The target was a protein of the 4'-phosphopantetheinyl transferase superfamily from Myxococcota, and the binder was an antibody Fv.

Target sequence: MSLAGVGGLGLDVVGLSRFERLLARSPAFAERYFTPQERHRCRAAARPSDAFATTFAVKEAWLKALGVGVLDGIALEELDVVLDRHHATIHTAGGAAARQGARVSMAAWARDHERAWAVVVLV

Starting design: VH: EVQLVESGAEVKKPGSSVKVSCKASGGTYRYYDDTWVRQAPGQGLEWVGGFIQELGEANYAQKFQGRVTITADESTSTAYMELTSLTSEDTAVYYCARELDNADTIEVPWGQGTLVTVSS VL: DIQLTQSPSSLSASVGDRVTITCQASQDIYKSLNWYQQKPGKAPNLLIYDADRLQTGVPSRFRGSGSGTDFTFTISSLQPEDIATYYCQQDLKYPNTFGQGTRLEIK

Modelled complex:
Amino acid sequence: MSLAGVGGLGLDVVGLSRFERLLARSPAFAERYFTPQERHRCRAAARPSDAFATTFAVKEAWLKALGVGVLDGIALEELDVVLDRHHATIHTAGGAAARQGARVSMAAWARDHERAWAVVVLV
Amino acid sequence: EVQLVESGAEVKKPGSSVKVSCKASGGTYRYYDDTWVRQAPGQGLEWVGGFIQELGEANYAQKFQGRVTITADESTSTAYMELTSLTSEDTAVYYCARELDNADTIEVPWGQGTLVTVSS
Amino acid sequence: DIQLTQSPSSLSASVGDRVTITCQASQDIYKSLNWYQQKPGKAPNLLIYDADRLQTGVPSRFRGSGSGTDFTFTISSLQPEDIATYYCQQDLKYPNTFGQGTRLEIK
Repeated sequence: MSLAGVGGLGLDVVGLSRFERLLARSPAFAERYFTPQERHRCRAAARPSDAFATTFAVKEAWLKALGVGVLDGIALEELDVVLDRHHATIHTAGGAAARQGARVSMAAWARDHERAWAVVVLV
Repeated sequence: EVQLVESGAEVKKPGSSVKVSCKASGGTYRYYDDTWVRQAPGQGLEWVGGFIQELGEANYAQKFQGRVTITADESTSTAYMELTSLTSEDTAVYYCARELDNADTIEVPWGQGTLVTVSS
Repeated sequence: DIQLTQSPSSLSASVGDRVTITCQASQDIYKSLNWYQQKPGKAPNLLIYDADRLQTGVPSRFRGSGSGTDFTFTISSLQPEDIATYYCQQDLKYPNTFGQGTRLEIK
């Protein structure tokens, strides 16, 4: 069954402990995959590494909603994710906006003590 | 189950190079971090370097900087560690280990070790 | 680099004894401390990650605790198969340093 207007679906999960170590081992990771605005918001969070991990899970779910696997040629800096209670707003620019086209993203996330989960639907 | 199988033992002359391979098989995982560790006879574990798959980036312990290169070939699921300008102090068993990004369990498979002997 | 100091360097204990090994980090590593067991001629085997989380399939007699700079590894009732060298390792920052190891023997 297909739904009119549904253009993609993506789900992602990120391990919180591994992500914390990744950020600590490579300062370049945050610079490469997050916007300045995302970094500012995540660093102000009560658990910054958890906020970074959740944001990344949303970005990865967005990539999956456009297609399977990692999309070459999209700079994740072209996505600016704002986390709210149970959902996220994804702002696109440049090539990411062009690839999403007229579709609108809808995103939700959840987190437990070990993992962050995200779902993105393109409609 | 993910398994790591390393290349066979090597005997080398001082000044030469060695390249140890580490082939991963089995399992399904999205991302990984590789770690290369060595152990000289009767000694403890020494970190040689690591590889962050998401970045395609290797990092090395200072004492090996300039002599070691760690790479991964995704098409063959094989990691490599090459060490140049060998001396007798490089005689050791070299291990690869891979931390897997698997939401179900924590898995860090290790290779069986590769003995590299450097003798004049 | 972050240095890890294990104590003791070696110890002998009887089957059934409680065994305690400590690991001290030269700077705050939060809970990014792992415990490995290595039997002679074998690769290291992860027992405990994130200071206090038991790897799947590892017997419950093994336990880890601590955070910051001071960490403890305990075997609640030593078994014959626990003869090994035990290493702590920090994996917060590169280089992912190891402690010098603790050789455990059965009396």

The site was largely helical, combining basic residues (R18, R21, R25, K64), acidic ones (E20, E60) and hydrophobic ones (L22, F29, Y33, F56). Binder residues are labelled heavy or light and numbered sequentially along each chain; all others are the target's. Structures and effects on binding were computed, not measured, and are at best plausible estimates. Each step modified the best design so far, called the template.

## Step 1: heavy D33E

Heavy D33, in CDR-H1, formed salt bridges with R18 and R25. Lengthening it to glutamate was computed to be unfavorable. The variant could not be placed reliably on the target, but since charge was conserved, the longer side chain may have fitted poorly.

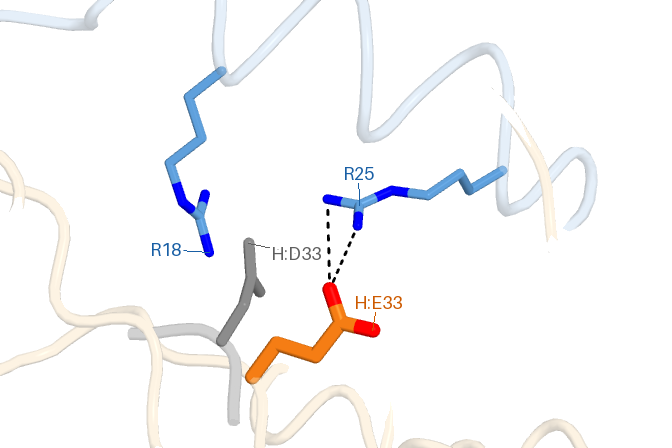
Heavy D33E with target R18 and R25; close-ups show old side chains in gray, new ones in orange and target residues in blue. These views use one predicted model apiece and draw its polar contacts as dashes; the discussion ignores those that don't recur across predictions.

## Step 2: heavy Y31R, I52V and A103Y

Heavy Y31 hydrogen-bonded to E60, heavy I52 lay against L22, and heavy A103 touched V13 and made a backbone hydrogen bond with R115. Replacing them together was predicted to diminish binding. No dependable pose emerged, and no single substitution could be blamed.

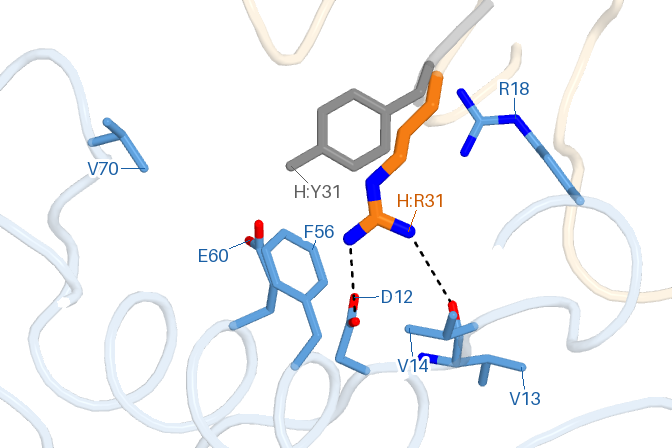
Heavy Y31R with target residues including R18, F56 and E60.

## Step 3: heavy L55V

In CDR-H2, heavy L55 rested against F29 and Y33. The valine variant was predicted to bind more tightly and became the template. Heavy V55 kept only the F29 contact, but heavy Y31 now reached F56 and heavy I52 reached R25. The smaller side chain perhaps let its neighbors settle closer.

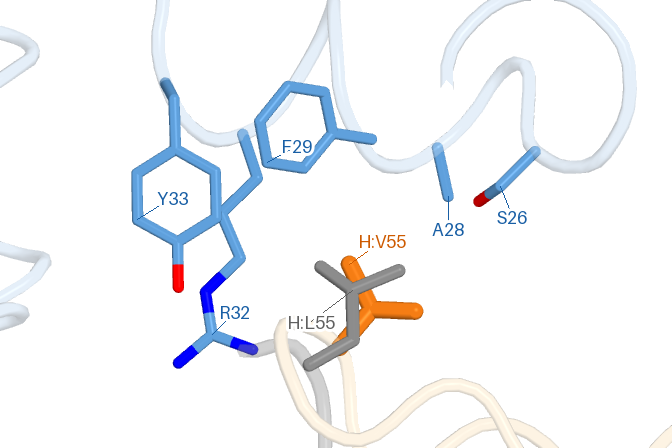
Heavy L55V with target residues including F29, R32 and Y33.

## Step 4: light D91N

Light D91, in CDR-L3, lay against R21, formed a salt bridge with it and had a backbone hydrogen bond with R25. Asparagine left predicted binding essentially unchanged and was not adopted. The salt bridge disappeared, the other contacts persisted, and heavy V55 gained a backbone hydrogen bond with R32. The charge seemed dispensable, possibly because heavy E99 and light D50 also paired with R21.

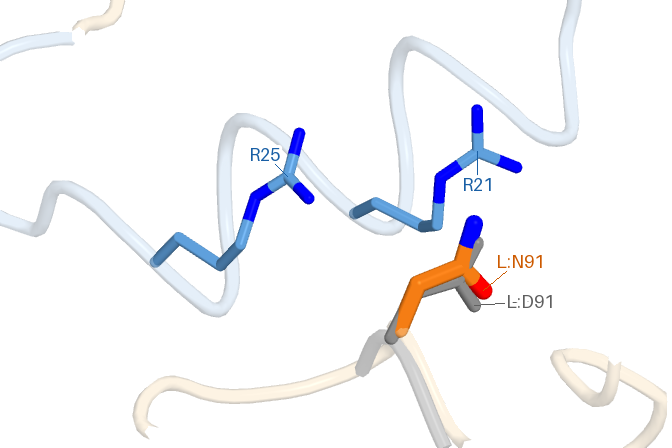
Light D91N with target R21 and R25.

## Step 5: heavy E54M

Heavy E54 formed a salt bridge with R18, touched F29 and had a backbone hydrogen bond with Y33. Methionine was predicted to boost binding greatly and entered the template. It nestled among F29, Y33 and F56, with backbone hydrogen bonds to R32 and Y33, while heavy I52 left R25. A flexible nonpolar chain probably suited this aromatic patch better than a carboxylate, which is costly to strip of water, even at the price of the salt bridge.

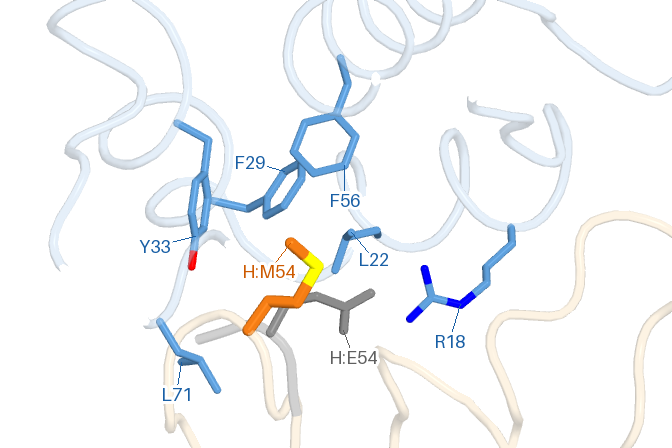
Heavy E54M with target residues including R18, F29, Y33 and F56.

## Step 6: heavy R30S

Heavy R30 formed salt bridges with D12 and E60, although it lay near the like-charged K64. With serine, the design was predicted to bind more weakly. The short side chain made no lasting target contact, suggesting that reaching the acidic residues outweighed any repulsion from K64.

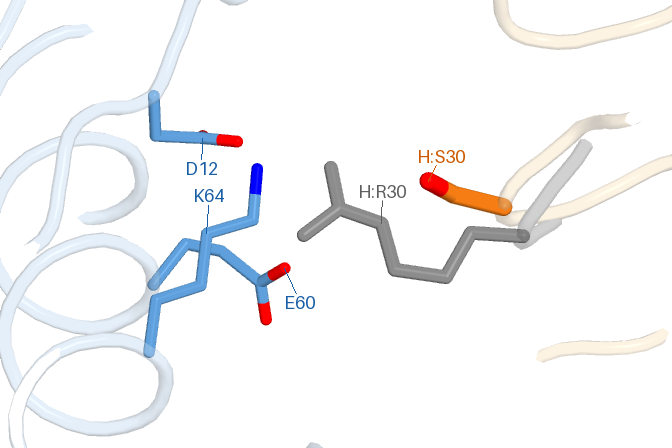
Heavy R30S with target D12, E60 and K64.

## Step 7: heavy Y31E

Heavy Y31 leaned against E60 and hydrogen-bonded to it. Glutamate was computed to be strongly unfavorable. It put a negative charge beside E60, so repulsion probably compounded the loss of the ring and its hydroxyl.

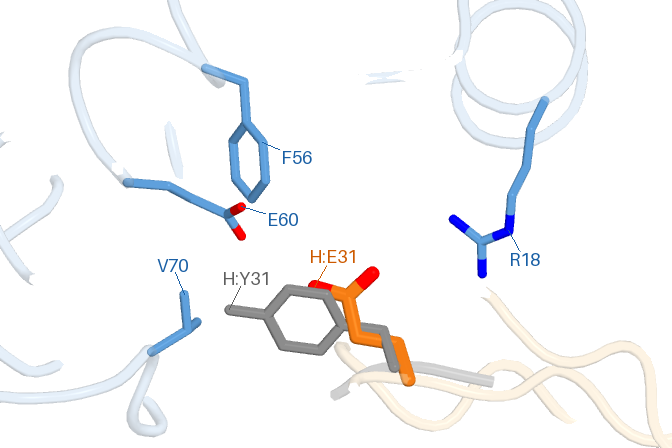
Heavy Y31E with target R18, F56, E60 and V70.

## Step 8: heavy D33N

In this template, heavy D33 formed a salt bridge with R18. Its neutral counterpart, asparagine, was predicted to diminish binding. Heavy N33 merely grazed R25, and although heavy I52 regained R25, heavy E99 lost its salt bridge with R21. Taken with step 1, this suggested that both the charge and the short reach of aspartate mattered.

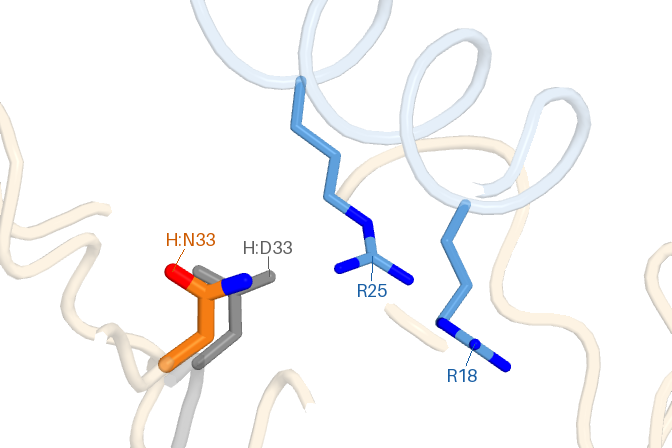
Heavy D33N with target R18 and R25.

## Step 9: heavy M54V

Heavy M54 contacted F29, Y33 and F56, with backbone hydrogen bonds to R32 and Y33. Weaker binding was predicted for valine. It picked up L22 but lost F56 and the R32 bond; heavy I52 gained R25, and heavy Y31 no longer leaned against E60. Hydrophobicity alone was apparently insufficient without methionine's length and flexibility.

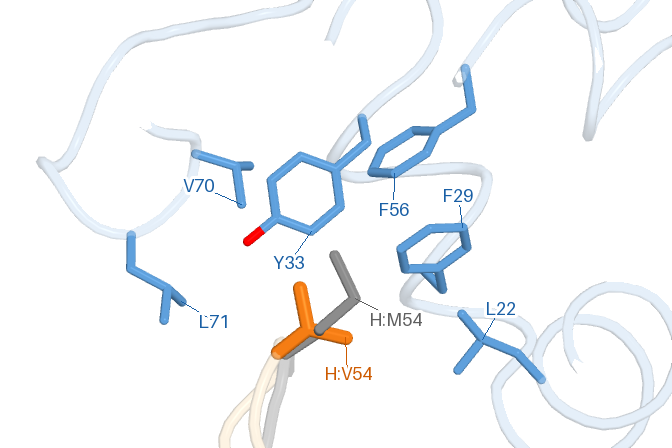
Heavy M54V with target residues including L22, F29, Y33 and F56.

## Step 10: light Y30H, D91N and N96L

Light Y30 only brushed E20, and light N96 only brushed R25. Light D91 still held R21 through packing and a salt bridge, and R25 through a backbone hydrogen bond. The combination was computed to be favorable, and all three substitutions were carried forward.

Light H30 lay against E20 and hydrogen-bonded to it. Light N91 lost the salt bridge but added a hydrogen bond to R25, while light L96 remained marginal. Light L92 gained packing with E20, R21 and A24, and heavy I52 lost L22. Because light D91N alone had been neutral, the histidine was a plausible contributor, but its effect was not isolated.

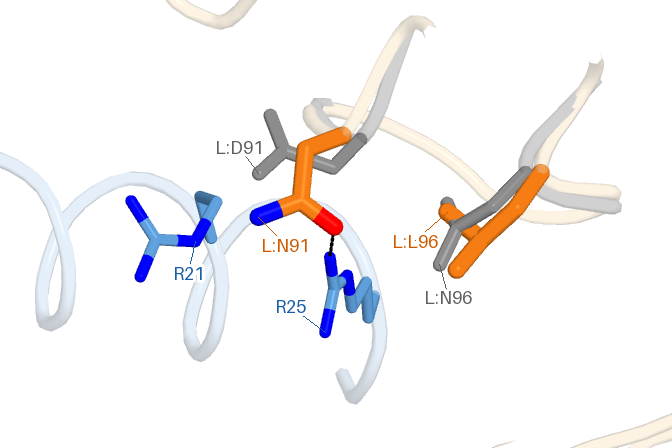
Light D91N and N96L with target R21 and R25.

## Step 11: heavy Y32L, heavy A103G and light D50I

Heavy Y32 skimmed R18, heavy A103 touched V13, and light D50 had a hydrogen bond to S17 and a salt bridge with R21. The variant was predicted to bind far more weakly. Its pose was uncertain. Isoleucine could not have kept the aspartate's polar bonds, and glycine may have loosened CDR-H3, but the causes could not be separated.

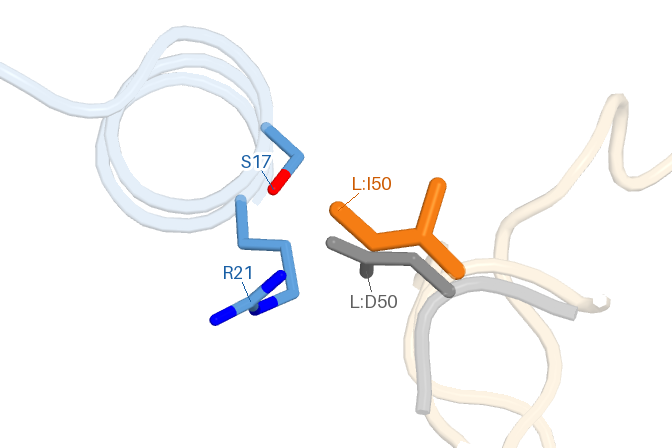
Light D50I with target S17 and R21, the variant laid onto the earlier design's pose.

## Step 12: heavy Y32N

Heavy Y32 had only a glancing contact with R18. Asparagine was computed to be unfavorable. It made no persistent target contact, but so small a loss hardly explained the result; the ring may have supported the shape of CDR-H1.

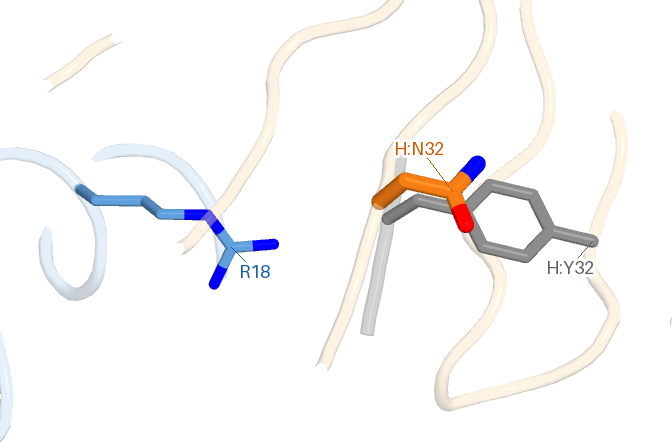
Heavy Y32N with target R18.

## Step 13: heavy D33G, light N91M and light Y94E

Heavy D33 paired with R18, light N91 touched R21 and hydrogen-bonded to R25, and light Y94 lay along R25. Together, the substitutions were predicted to diminish binding sharply. Heavy G33 lost steady contact, light M91 kept only R21, and light E94 touched R25 without forming a salt bridge. Light L96 gained R25, but heavy Y31 lost its bond to E60, and light H30's bond and light L92's contact with E20 both vanished. This widespread loss of polar contacts probably mattered, though no substitution could be singled out.

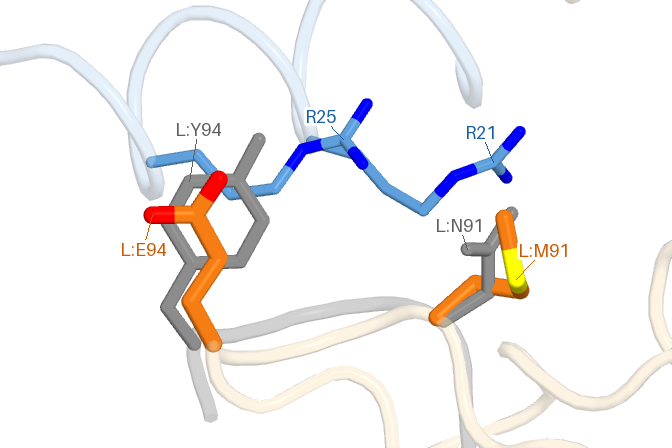
Light N91M and Y94E with target R21 and R25.

## Step 14: heavy R30E, Y31L and M54Y

Heavy R30 and heavy Y31 both bonded to E60, while heavy M54 occupied the aromatic patch. The variant was predicted to bind more weakly. Heavy Y54 kept methionine's contacts and added L22 and V70, and heavy L31 met V70 and L71. Heavy I52 gained R25 and light L92 lost E20. Heavy E30, however, now faced the like charge of E60. The added packing may have failed to offset the lost E60 bonds, so the merit of tyrosine itself remained open.

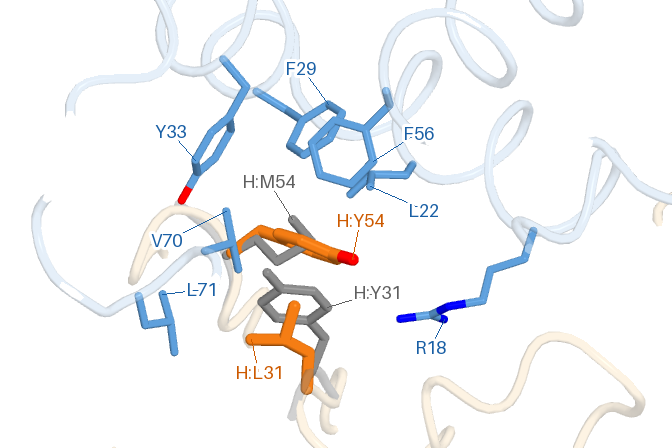
Heavy M54Y and Y31L with target residues including F29, Y33, F56, V70 and L71.

## Step 15: light K93R

Light K93 made faint contact with A24 and R25. Arginine was computed to be about neutral, and the template stayed. Light R93 settled against A24 and heavy Y31 reached V70, while heavy M54 lost its backbone bond with R32. These small shifts may have cancelled out.

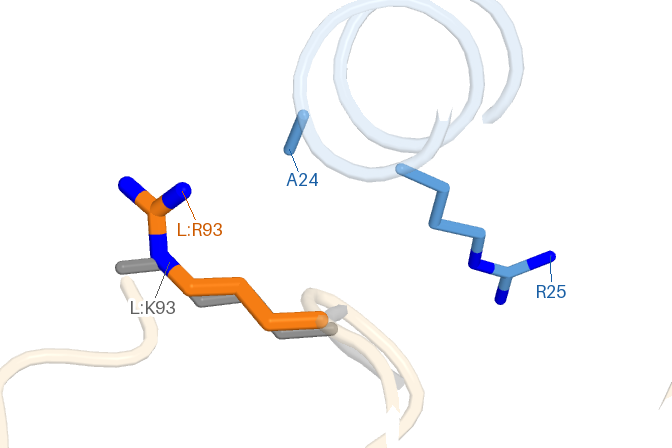
Light K93R with target A24 and R25.

## Step 16: heavy I106Y

Heavy I106, in CDR-H3, scarcely reached R21. Tyrosine made no appreciable difference to predicted binding and was not retained. It lay against R21, heavy D33 and heavy E99 gained salt bridges with R25, and heavy I52 touched R25, while light D50 lost its bond to S17. The contacts did not explain the absence of a gain.

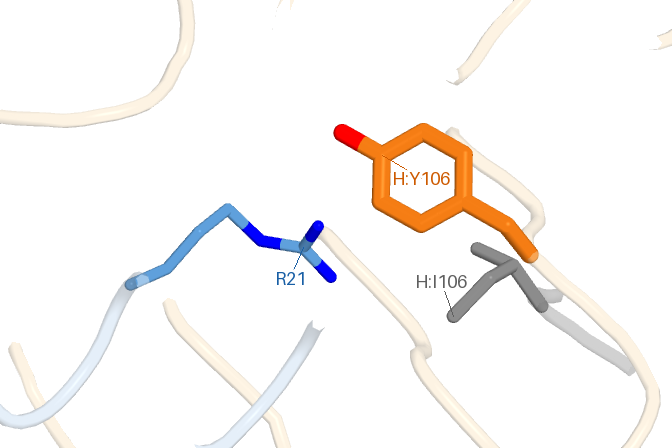
Heavy I106Y with target R21.

## The final design and what the predictions favored

The best design was the template from step 10, carrying heavy E54M and L55V with light Y30H, D91N and N96L. Its interface was confidently modelled, and it was predicted to bind far more tightly than the start.

Final design: VH: EVQLVESGAEVKKPGSSVKVSCKASGGTYRYYDDTWVRQAPGQGLEWVGGFIQMVGEANYAQKFQGRVTITADESTSTAYMELTSLTSEDTAVYYCARELDNADTIEVPWGQGTLVTVSS VL: DIQLTQSPSSLSASVGDRVTITCQASQDIHKSLNWYQQKPGKAPNLLIYDADRLQTGVPSRFRGSGSGTDFTFTISSLQPEDIATYYCQQNLKYPLTFGQGTRLEIK

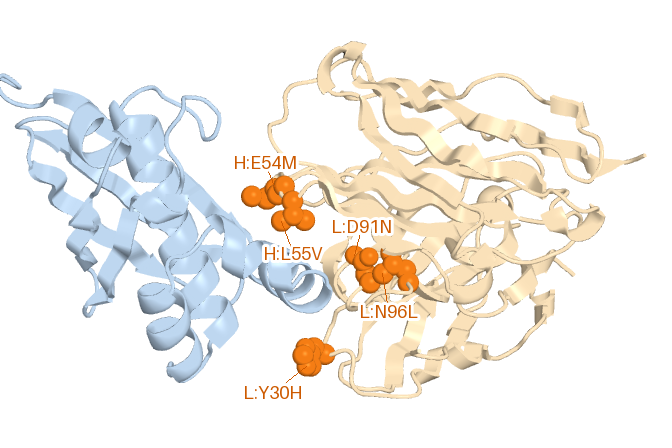
The final complex, with the target in pale blue, the binder in pale orange and the side chains that differ from the start as orange spheres.

The predictions favored a long, flexible nonpolar residue at heavy 54, against F29, Y33 and F56, with a compact valine beside it at heavy 55. Near E60, they favored arginine at heavy 30 and tyrosine at heavy 31. R18 was best served by aspartate at heavy 33, and tyrosine was preferred at heavy 32. Heavy E99 and light D50 paired with R21, though neither was tested alone, whereas light 91 accepted aspartate or asparagine. Histidine at light 30, facing E20, was favored as part of a combination.

The changes to avoid, according to the predictions, were acidic residues near E60, a charged or short side chain at heavy 54, and lengthening or neutralizing heavy D33. Extra contacts at light 93 and heavy 106 brought no computed benefit.